Mutations in a nanobody against a bacterial helix-turn-helix transcriptional regulator

The nanobody covers a mostly helical surface of this bacterial helix-turn-helix transcriptional regulator, where aromatic and aliphatic side chains lie beside a glutamate and a short loop. All structures and binding changes described here are computed predictions, not experimental observations.

Target sequence: MKRTVTSCPVETAMTVIGGRWRAVILFYLFEGTKRFSELRRAIPNISQRMLTQDLRGLEAAGIVSRTVYAEVPPRVEYRLTPLGTRLFPSVSALLAWGIKLEVSLGIDRARGKRMRSPASVRSGR

Starting nanobody: QVQLQESGGGLVQTGGSLRLSCKASGRSSRIIAMAWSRQAPGKQREFVASIIVKYGTTYYSGSVKGRFTVSRDNAKETVYLQMNDLKPEDSAVYYCAADAFVSRGGITYLYLYWGRGTQVTVSS

Modelled complex:
């Protein structure tokens, strides 16, 4: 975990969920427990190395837990910890703002379709 | 897609209780979270409570915390709002909402679904 250099707690949060993929990984884990291959399939263009590194970082931060079932070959599953589930409002707000940003930048994701913002759901989530 | 059906609204005296239900159908297995919001006449829609379906983590607005409880029955794909110690200011149309992933062209999107709402009226 990187040391913070400011008095702003946002820096602390970014040491954990920052980067290209970590918040995306967290968002898919809100759907429930996932295997490595399920996460890789859900996130196009993430490499096996990057997914491994980000999952390891999230596990080390206490946000994600990894369970290994003794099978042949071993089955490995990832899920959110209680601390991790408390990130849902934050990740959802980031997604909502990201959608607005893509509109502002003219980004065409999937040929004329864009994710819908949860505009009717308010703070307290 | 996902369809949401609320039930359980009605007229109740101050201090009374009601239990609202929201049943999800369709492709509801990809639902991440379900929420309750409410809107009184002339007011903005406001958040009431939510639950992360697969984990059970709950959130409440300050105005209802301690009086309302959100819960889930994953086997029936139903979320409940138990409302106790009701006050006239709780009178509103209560809406159920769900965040769910939808897939299109191999790309996964978040989409928000709403129910039609159920009226709760608390008399003095």
């Amino acid at each position: 975990m990187k040391r913070t250099v400011t008095s702003c707690p946002v820096e602390t949060a970014m040491t954990v969920i920052g980067g290209r993929w970590r918040a995306v990984i967290l968002f898919y884990l809100f759907e429930g427990t996932k295997r490595f291959s399920e996460l890789r399939r859900a996130i196009p263009n993430i490499s096996q190395r990057m997914l491994t590194q980000d999952l390891r970082g999230l596990e080390a931060a206490g946000i994600v837990s990894r369970t290994v079932y003794a099978e042949v070959p071993p089955r490995v599953e990832y899920r959110l910890t209680p601390l991790g589930t408390r990130l849902f409002p934050s990740v959802s707000a980031l997604l909502a703002w990201g959608i607005k940003l893509e509109v502002s930048l003219g980004i065409d994701r999937a040929r004329g379709k864009r994710m819908r913002s949860p505009a009717s759901v308010r703070s307290g989530r | 897609q996902v369809q949401l059906q609320e039930s359980g609204g009605g007229l109740v005296q101050t201090g009374g209780s009601l239990r609202l239900s929201c049943k999800a159908s369709g492709r509801s297995s990809r639902i991440i979270a379900m929420a309750w919001s409410r809107q009184a006449p002339g007011k903005q829609r406001e958040f009431v409570a939510s639950i992360i379906v697969k984990y059970g983590t709950t959130y409440y607005s300050g105005s209802v915390k301690g009086r309302f409880t959100v819960s889930r029955d994953n086997a029936k794909e139903t979320v409940y709002l138990q409302m106790n110690d009701l006050k006239p200011e709780d009178s509103a149309v209560y809406y159920c909402a769900a965040d769910a992933f939808v897939s299109r062209g191999g790309i996964t999107y978040l989409y928000l679904y709403w129910g039609r709402g159920t009226q709760v009226t608390v008399s003095s």

Residues are numbered sequentially along each chain, without an antibody numbering scheme. Mutations are always in the nanobody, and each variant is made from and compared with the baseline, the best design so far.

(1) Tyr55Ile + Thr108Val alters CDR2 and CDR3. Tyr55 hydrogen-bonds to the backbone of target Leu29 and Leu80 and packs against Phe30, Gly32, Arg79 and Thr85, while Thr108 rests on target Tyr28. The pair is predicted to impair binding severely. No reliable pose emerges, and the effects of the two mutations cannot be separated.

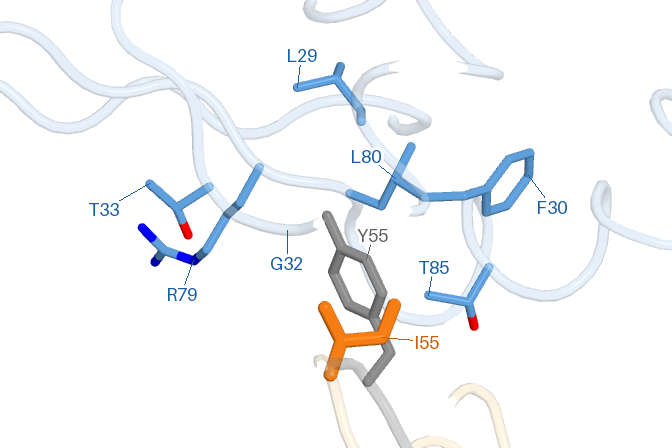
Tyr55Ile near target Leu29, Phe30, Leu80 and Thr85, with the old side chain gray, the new one orange and target residues blue. In every panel, a dashed line is a polar contact in that particular model; the discussion ignores those that don't recur across predictions.

(2) Tyr55Leu changes only the tyrosine that bonds to the target backbone at Leu29 and Leu80. This too is predicted to impair binding greatly. The model cannot place the nanobody with confidence. Leucine is hydrophobic but lacks the ring's reach and its hydroxyl, which suggests that nonpolar bulk is not enough here.

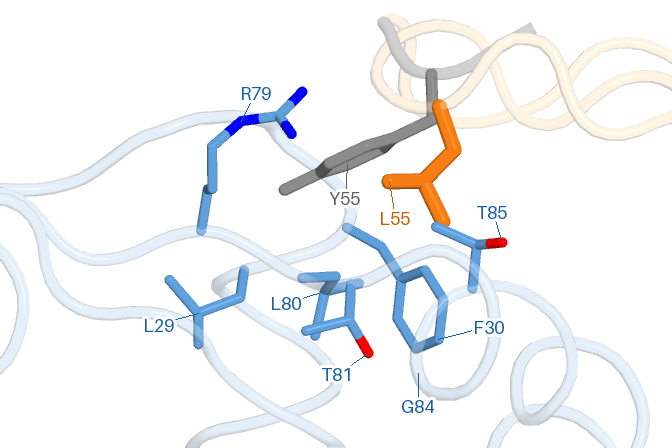
Tyr55Leu, overlaid on the baseline pose, near target Leu29, Phe30, Leu80 and Thr85.

(3) Tyr55Ser + Phe101Ile replaces the same tyrosine and a CDR3 ring that lies against target Phe27, Tyr28 and Glu31. Predicted binding is heavily impaired, again without a dependable pose. Serine has a hydroxyl but is probably too short to position it as tyrosine does, although the loss of Phe101 may also contribute.

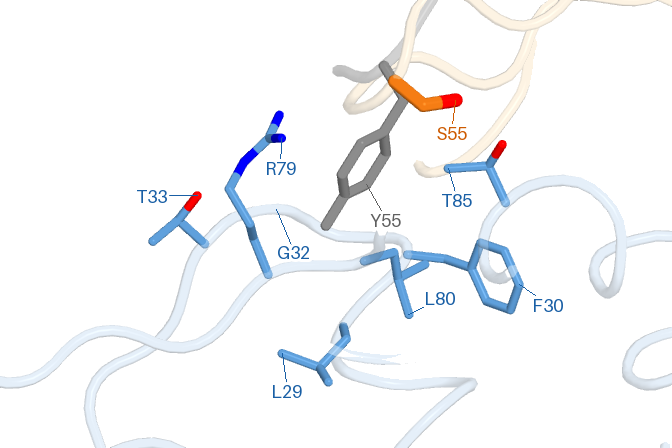
Tyr55Ser, overlaid on the baseline pose, near target Leu29, Phe30, Leu80 and Thr85.

(4) Tyr109Pro affects a CDR3 residue that only grazes target Arg109, Lys113, Arg114 and Met115. The mutation is predicted to impair binding, and the pose becomes uncertain. Such faint contacts hardly explain the result; proline may instead distort the loop by restricting its backbone.

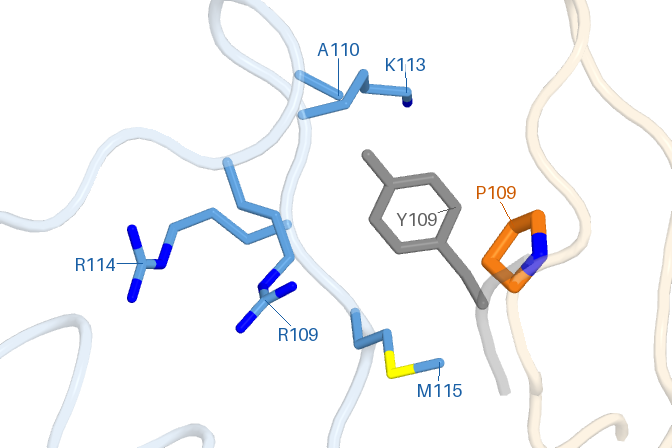
Tyr109Pro, overlaid on the baseline pose, near target Arg109, Lys113, Arg114 and Met115.

(5) Tyr109Phe + Tyr111Trp changes that lightly engaged tyrosine and a CDR3 neighbor with no persistent target contact. Together they are predicted to impair binding sharply. No trustworthy pose is found, and the original contacts offer no explanation.

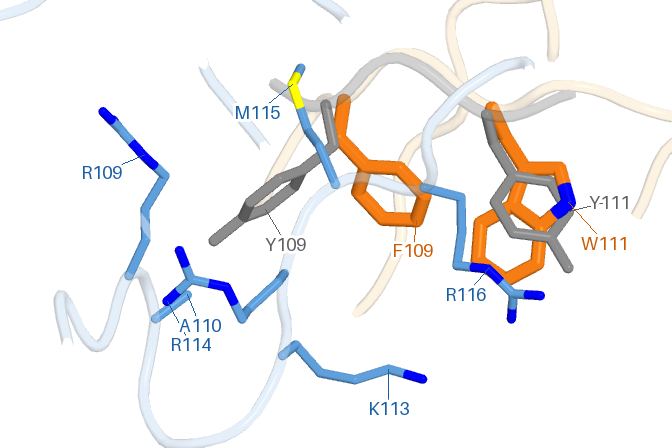
Tyr109Phe + Tyr111Trp, overlaid on the baseline pose, near target Arg109, Lys113, Met115 and Arg116.

(6) Asp99Ser + Tyr111Ser places two small polar residues in CDR3. Asp99 forms a salt bridge with target Arg125, whereas Tyr111 has no stable partner. The pair is predicted to improve binding and becomes the baseline. Neither serine holds a contact, and as the pose shifts, nanobody Tyr55 leaves target Arg79 and nanobody Tyr59 loses its hydrogen bond to the Thr85 backbone. These losses do not explain the gain. Removing a charge or a bulky ring may let the loop settle better, but neither mutation can be credited alone.

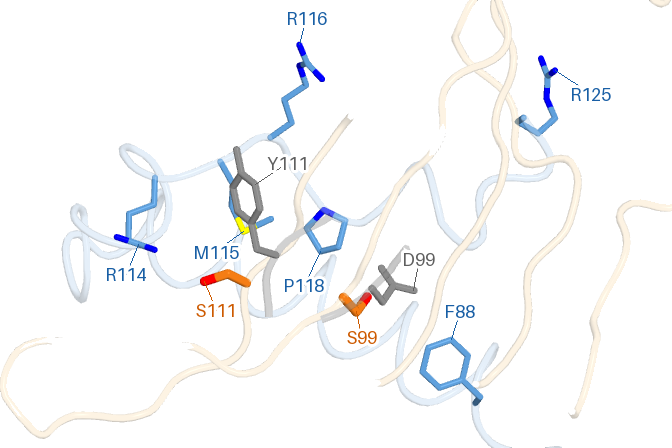
Asp99Ser + Tyr111Ser with target Phe88, Met115, Pro118 and Arg125.

(7) Leu112Tyr enlarges a CDR3 residue that makes no lasting contact in the new baseline. The change is predicted to impair binding. The tyrosine reaches target Ile99 and Arg109, and in a shifted pose nanobody Ala33 and Ile52 meet target Leu95 and Ala96, respectively. However, the salt bridge from nanobody Arg30 to target Glu31 breaks, so the new packing may come at the expense of a better placement.

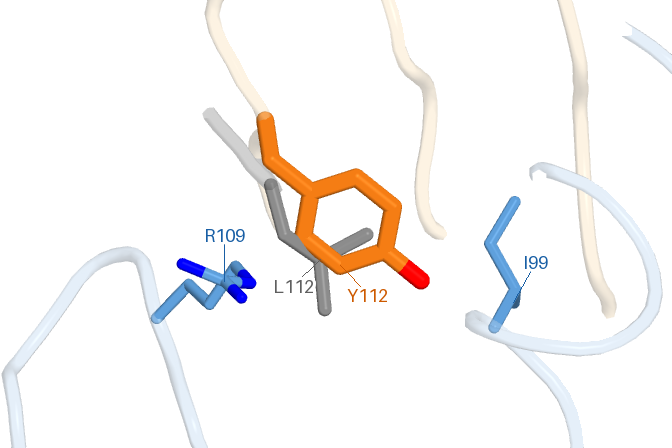
Leu112Tyr near target Ile99 and Arg109, with the old nanobody overlaid on the new pose.

(8) Tyr59Phe removes the hydroxyl from a CDR2 ring that sits on target Pro89. Binding is predicted to be impaired. The ring moves to target Ala93 and Ala96, nanobody Leu112 meets target Ile99, and nanobody Arg30 again parts from Glu31. The hydroxyl may help position the ring, though it has no hydrogen bond to the target in this baseline, leaving the cause unclear.

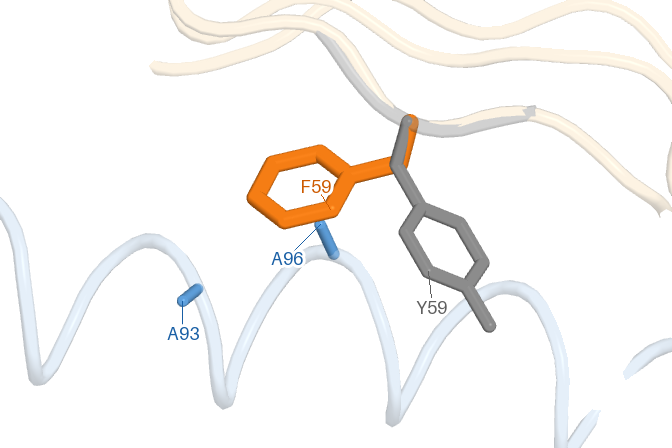
Tyr59Phe near target Ala93 and Ala96, with the old nanobody overlaid on the new pose.

(9) Phe101Trp + Leu112Tyr enlarges both the ring against target Phe27, Tyr28 and Glu31 and the unengaged leucine. The combination is predicted to impair binding greatly, and it yields no credible pose. Leu112Tyr is already unfavorable alone; tryptophan may add crowding, but it is not tested separately.

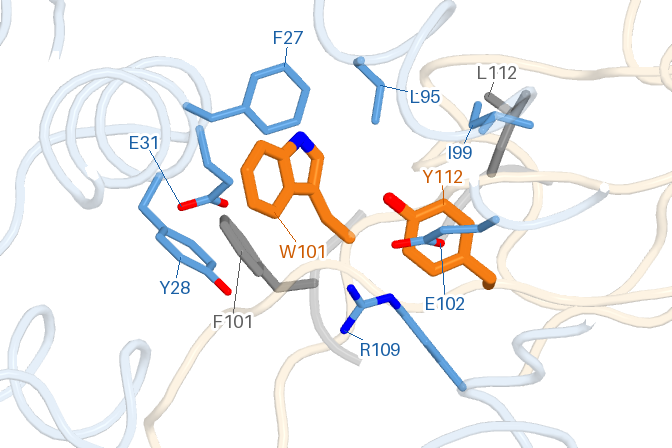
Phe101Trp + Leu112Tyr with target Phe27, Tyr28, Glu31, Ile99 and Arg109.

(10) Ser99Ile puts a branched hydrocarbon side chain in place of a CDR3 serine with no regular target contact. It is predicted to improve binding greatly and is carried forward as the baseline. The isoleucine packs against target Phe27, Phe88, Ser92 and Leu95. With a shift in pose, nanobody Tyr59 regains its bond to the Thr85 backbone and contacts Phe88, while nanobody Arg30 adds packing on Glu31. Isoleucine probably fills a largely hydrophobic patch that serine is too small, and aspartate too polar, to complement.

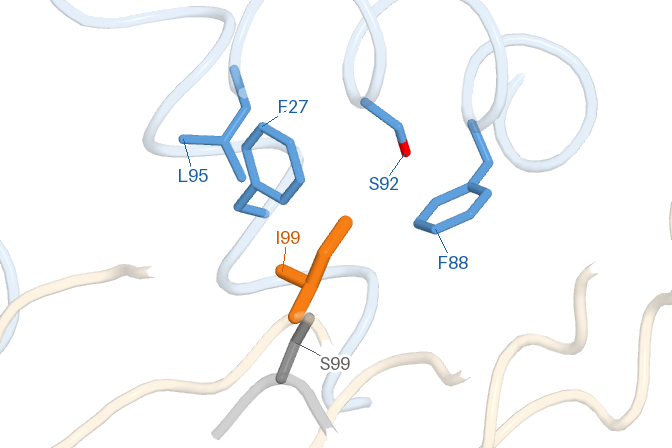
Ser99Ile with target Phe27, Phe88, Ser92 and Leu95.

(11) Tyr59Arg + Phe101Val replaces two aromatic residues. Tyr59 now bonds to the target's Thr85 backbone and packs on Phe88 and Pro89, and Phe101 still touches Phe27, Tyr28 and Glu31. A large impairment of binding is predicted. In the shifted pose, the arginine keeps only Pro89 and the valine only Tyr28. A new contact between nanobody Tyr109 and target Arg109 apparently cannot make up for this.

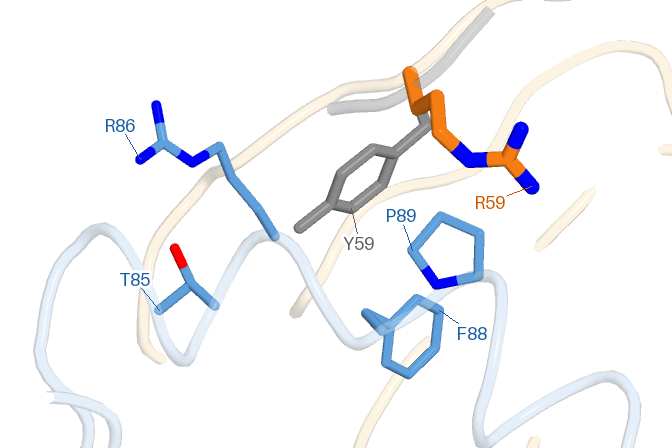
Tyr59Arg with target Thr85, Arg86, Phe88 and Pro89.

(12) Tyr59Arg alone exchanges the ring beside target Thr85, Phe88 and Pro89 for a flexible, charged side chain. It is predicted to impair binding severely even with Phe101 intact. The nanobody adopts a different pose, in which the arginine merely brushes target Ala93, Ala96 and Trp97. Together with variant 8, this suggests that the site favors both the ring and the hydroxyl of tyrosine.

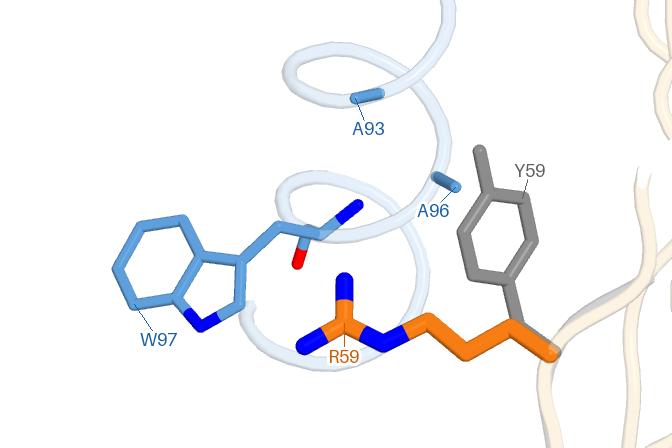
Tyr59Arg near target Ala93, Ala96 and Trp97, with the old nanobody overlaid on the new pose.

(13) Ile52Val + Leu112Arg shortens a CDR2 residue packed on target Phe30 and Phe88 and adds charge where Leu112 now contacts target Ala96 and Ile99. The variant is predicted to impair binding. It docks differently, with the valine on target Ser92, Leu95 and Ala96 and the arginine in a salt bridge with target Glu102. That bridge seems not to repay the loss of the original hydrophobic packing, though either mutation could be responsible.

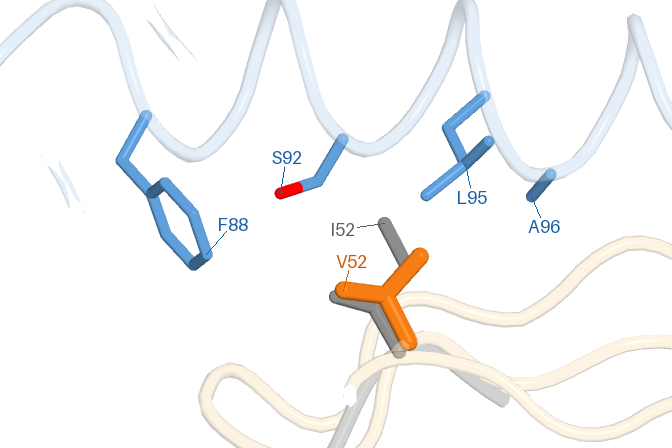
Ile52Val near target Phe88, Ser92, Leu95 and Ala96, with the old nanobody overlaid on the new pose.

(14) Phe101Val alone removes the ring that spans target Phe27, Tyr28 and Glu31. The model predicts impaired binding, though less so than when Tyr59Arg accompanies it. The pose shifts and only the Tyr28 contact remains, probably because valine is too short to cover both target rings.

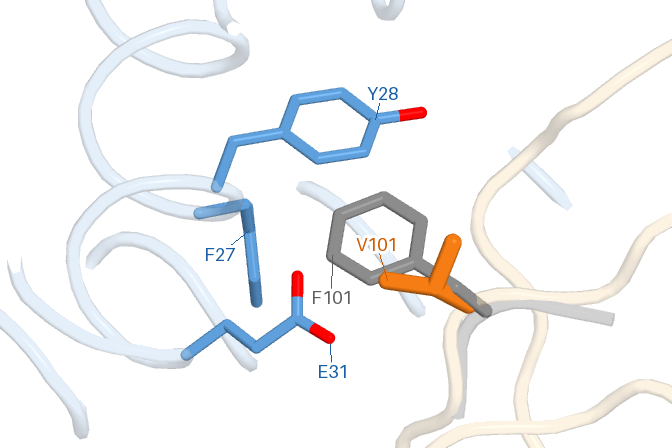
Phe101Val with target Phe27, Tyr28 and Glu31.

(15) Arg30Lys + Arg104Gln changes the CDR1 arginine that packs on and forms a salt bridge with target Glu31, along with a CDR3 arginine lacking any consistent contact. The pair is predicted to impair binding. Lysine preserves both interactions and glutamine makes none, but the pose shifts, separating nanobody Ile99 from target Phe27 and nanobody Leu112 from target Ile99. This lost packing may account for the result, which cannot be assigned to either mutation.

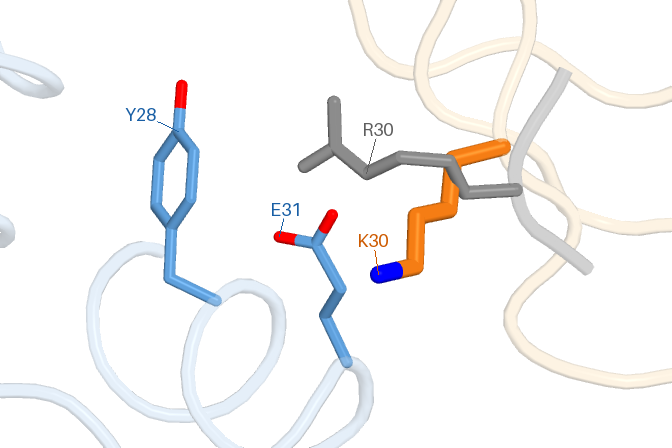
Arg30Lys with target Tyr28 and Glu31.

The best design overall is variant 10, which differs from the start by Asp99Ile + Tyr111Ser. It is predicted to bind far better than the starting nanobody, and its modelled interface is of moderate confidence.

Final nanobody: QVQLQESGGGLVQTGGSLRLSCKASGRSSRIIAMAWSRQAPGKQREFVASIIVKYGTTYYSGSVKGRFTVSRDNAKETVYLQMNDLKPEDSAVYYCAAIAFVSRGGITYLSLYWGRGTQVTVSS

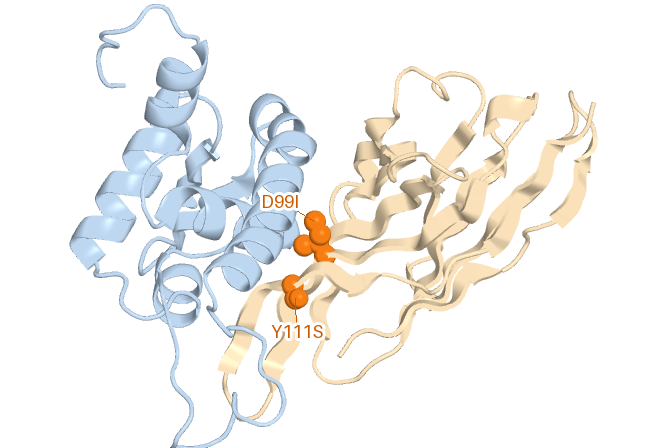
The final complex, with the target pale blue, the nanobody pale orange and side chains that differ from the start as orange spheres.

For this target, the predictions favor hydrophobic packing on Phe27, Phe88 and Leu95, flanked by hydrogen bonds to the backbone. In the nanobody, position 99 does best with a branched nonpolar residue, isoleucine. Positions 55 and 59 favor tyrosines, which combine ring packing with bonds to target Leu29 and Thr85, respectively, and position 101 favors phenylalanine across target Phe27 and Tyr28. Nanobody Ile32, Ala33, Ile52, Leu110 and Leu112 supply further nonpolar contact, and Arg30 pairs with target Glu31, although these preferences are less directly tested.

The predictions argue against replacing nanobody Tyr55, Tyr59 or Phe101 with nonaromatic residues, removing the Tyr59 hydroxyl, or placing proline at 109 or tyrosine at 112. They also suggest judging an added contact or salt bridge by whether the central packing and the overall pose survive it.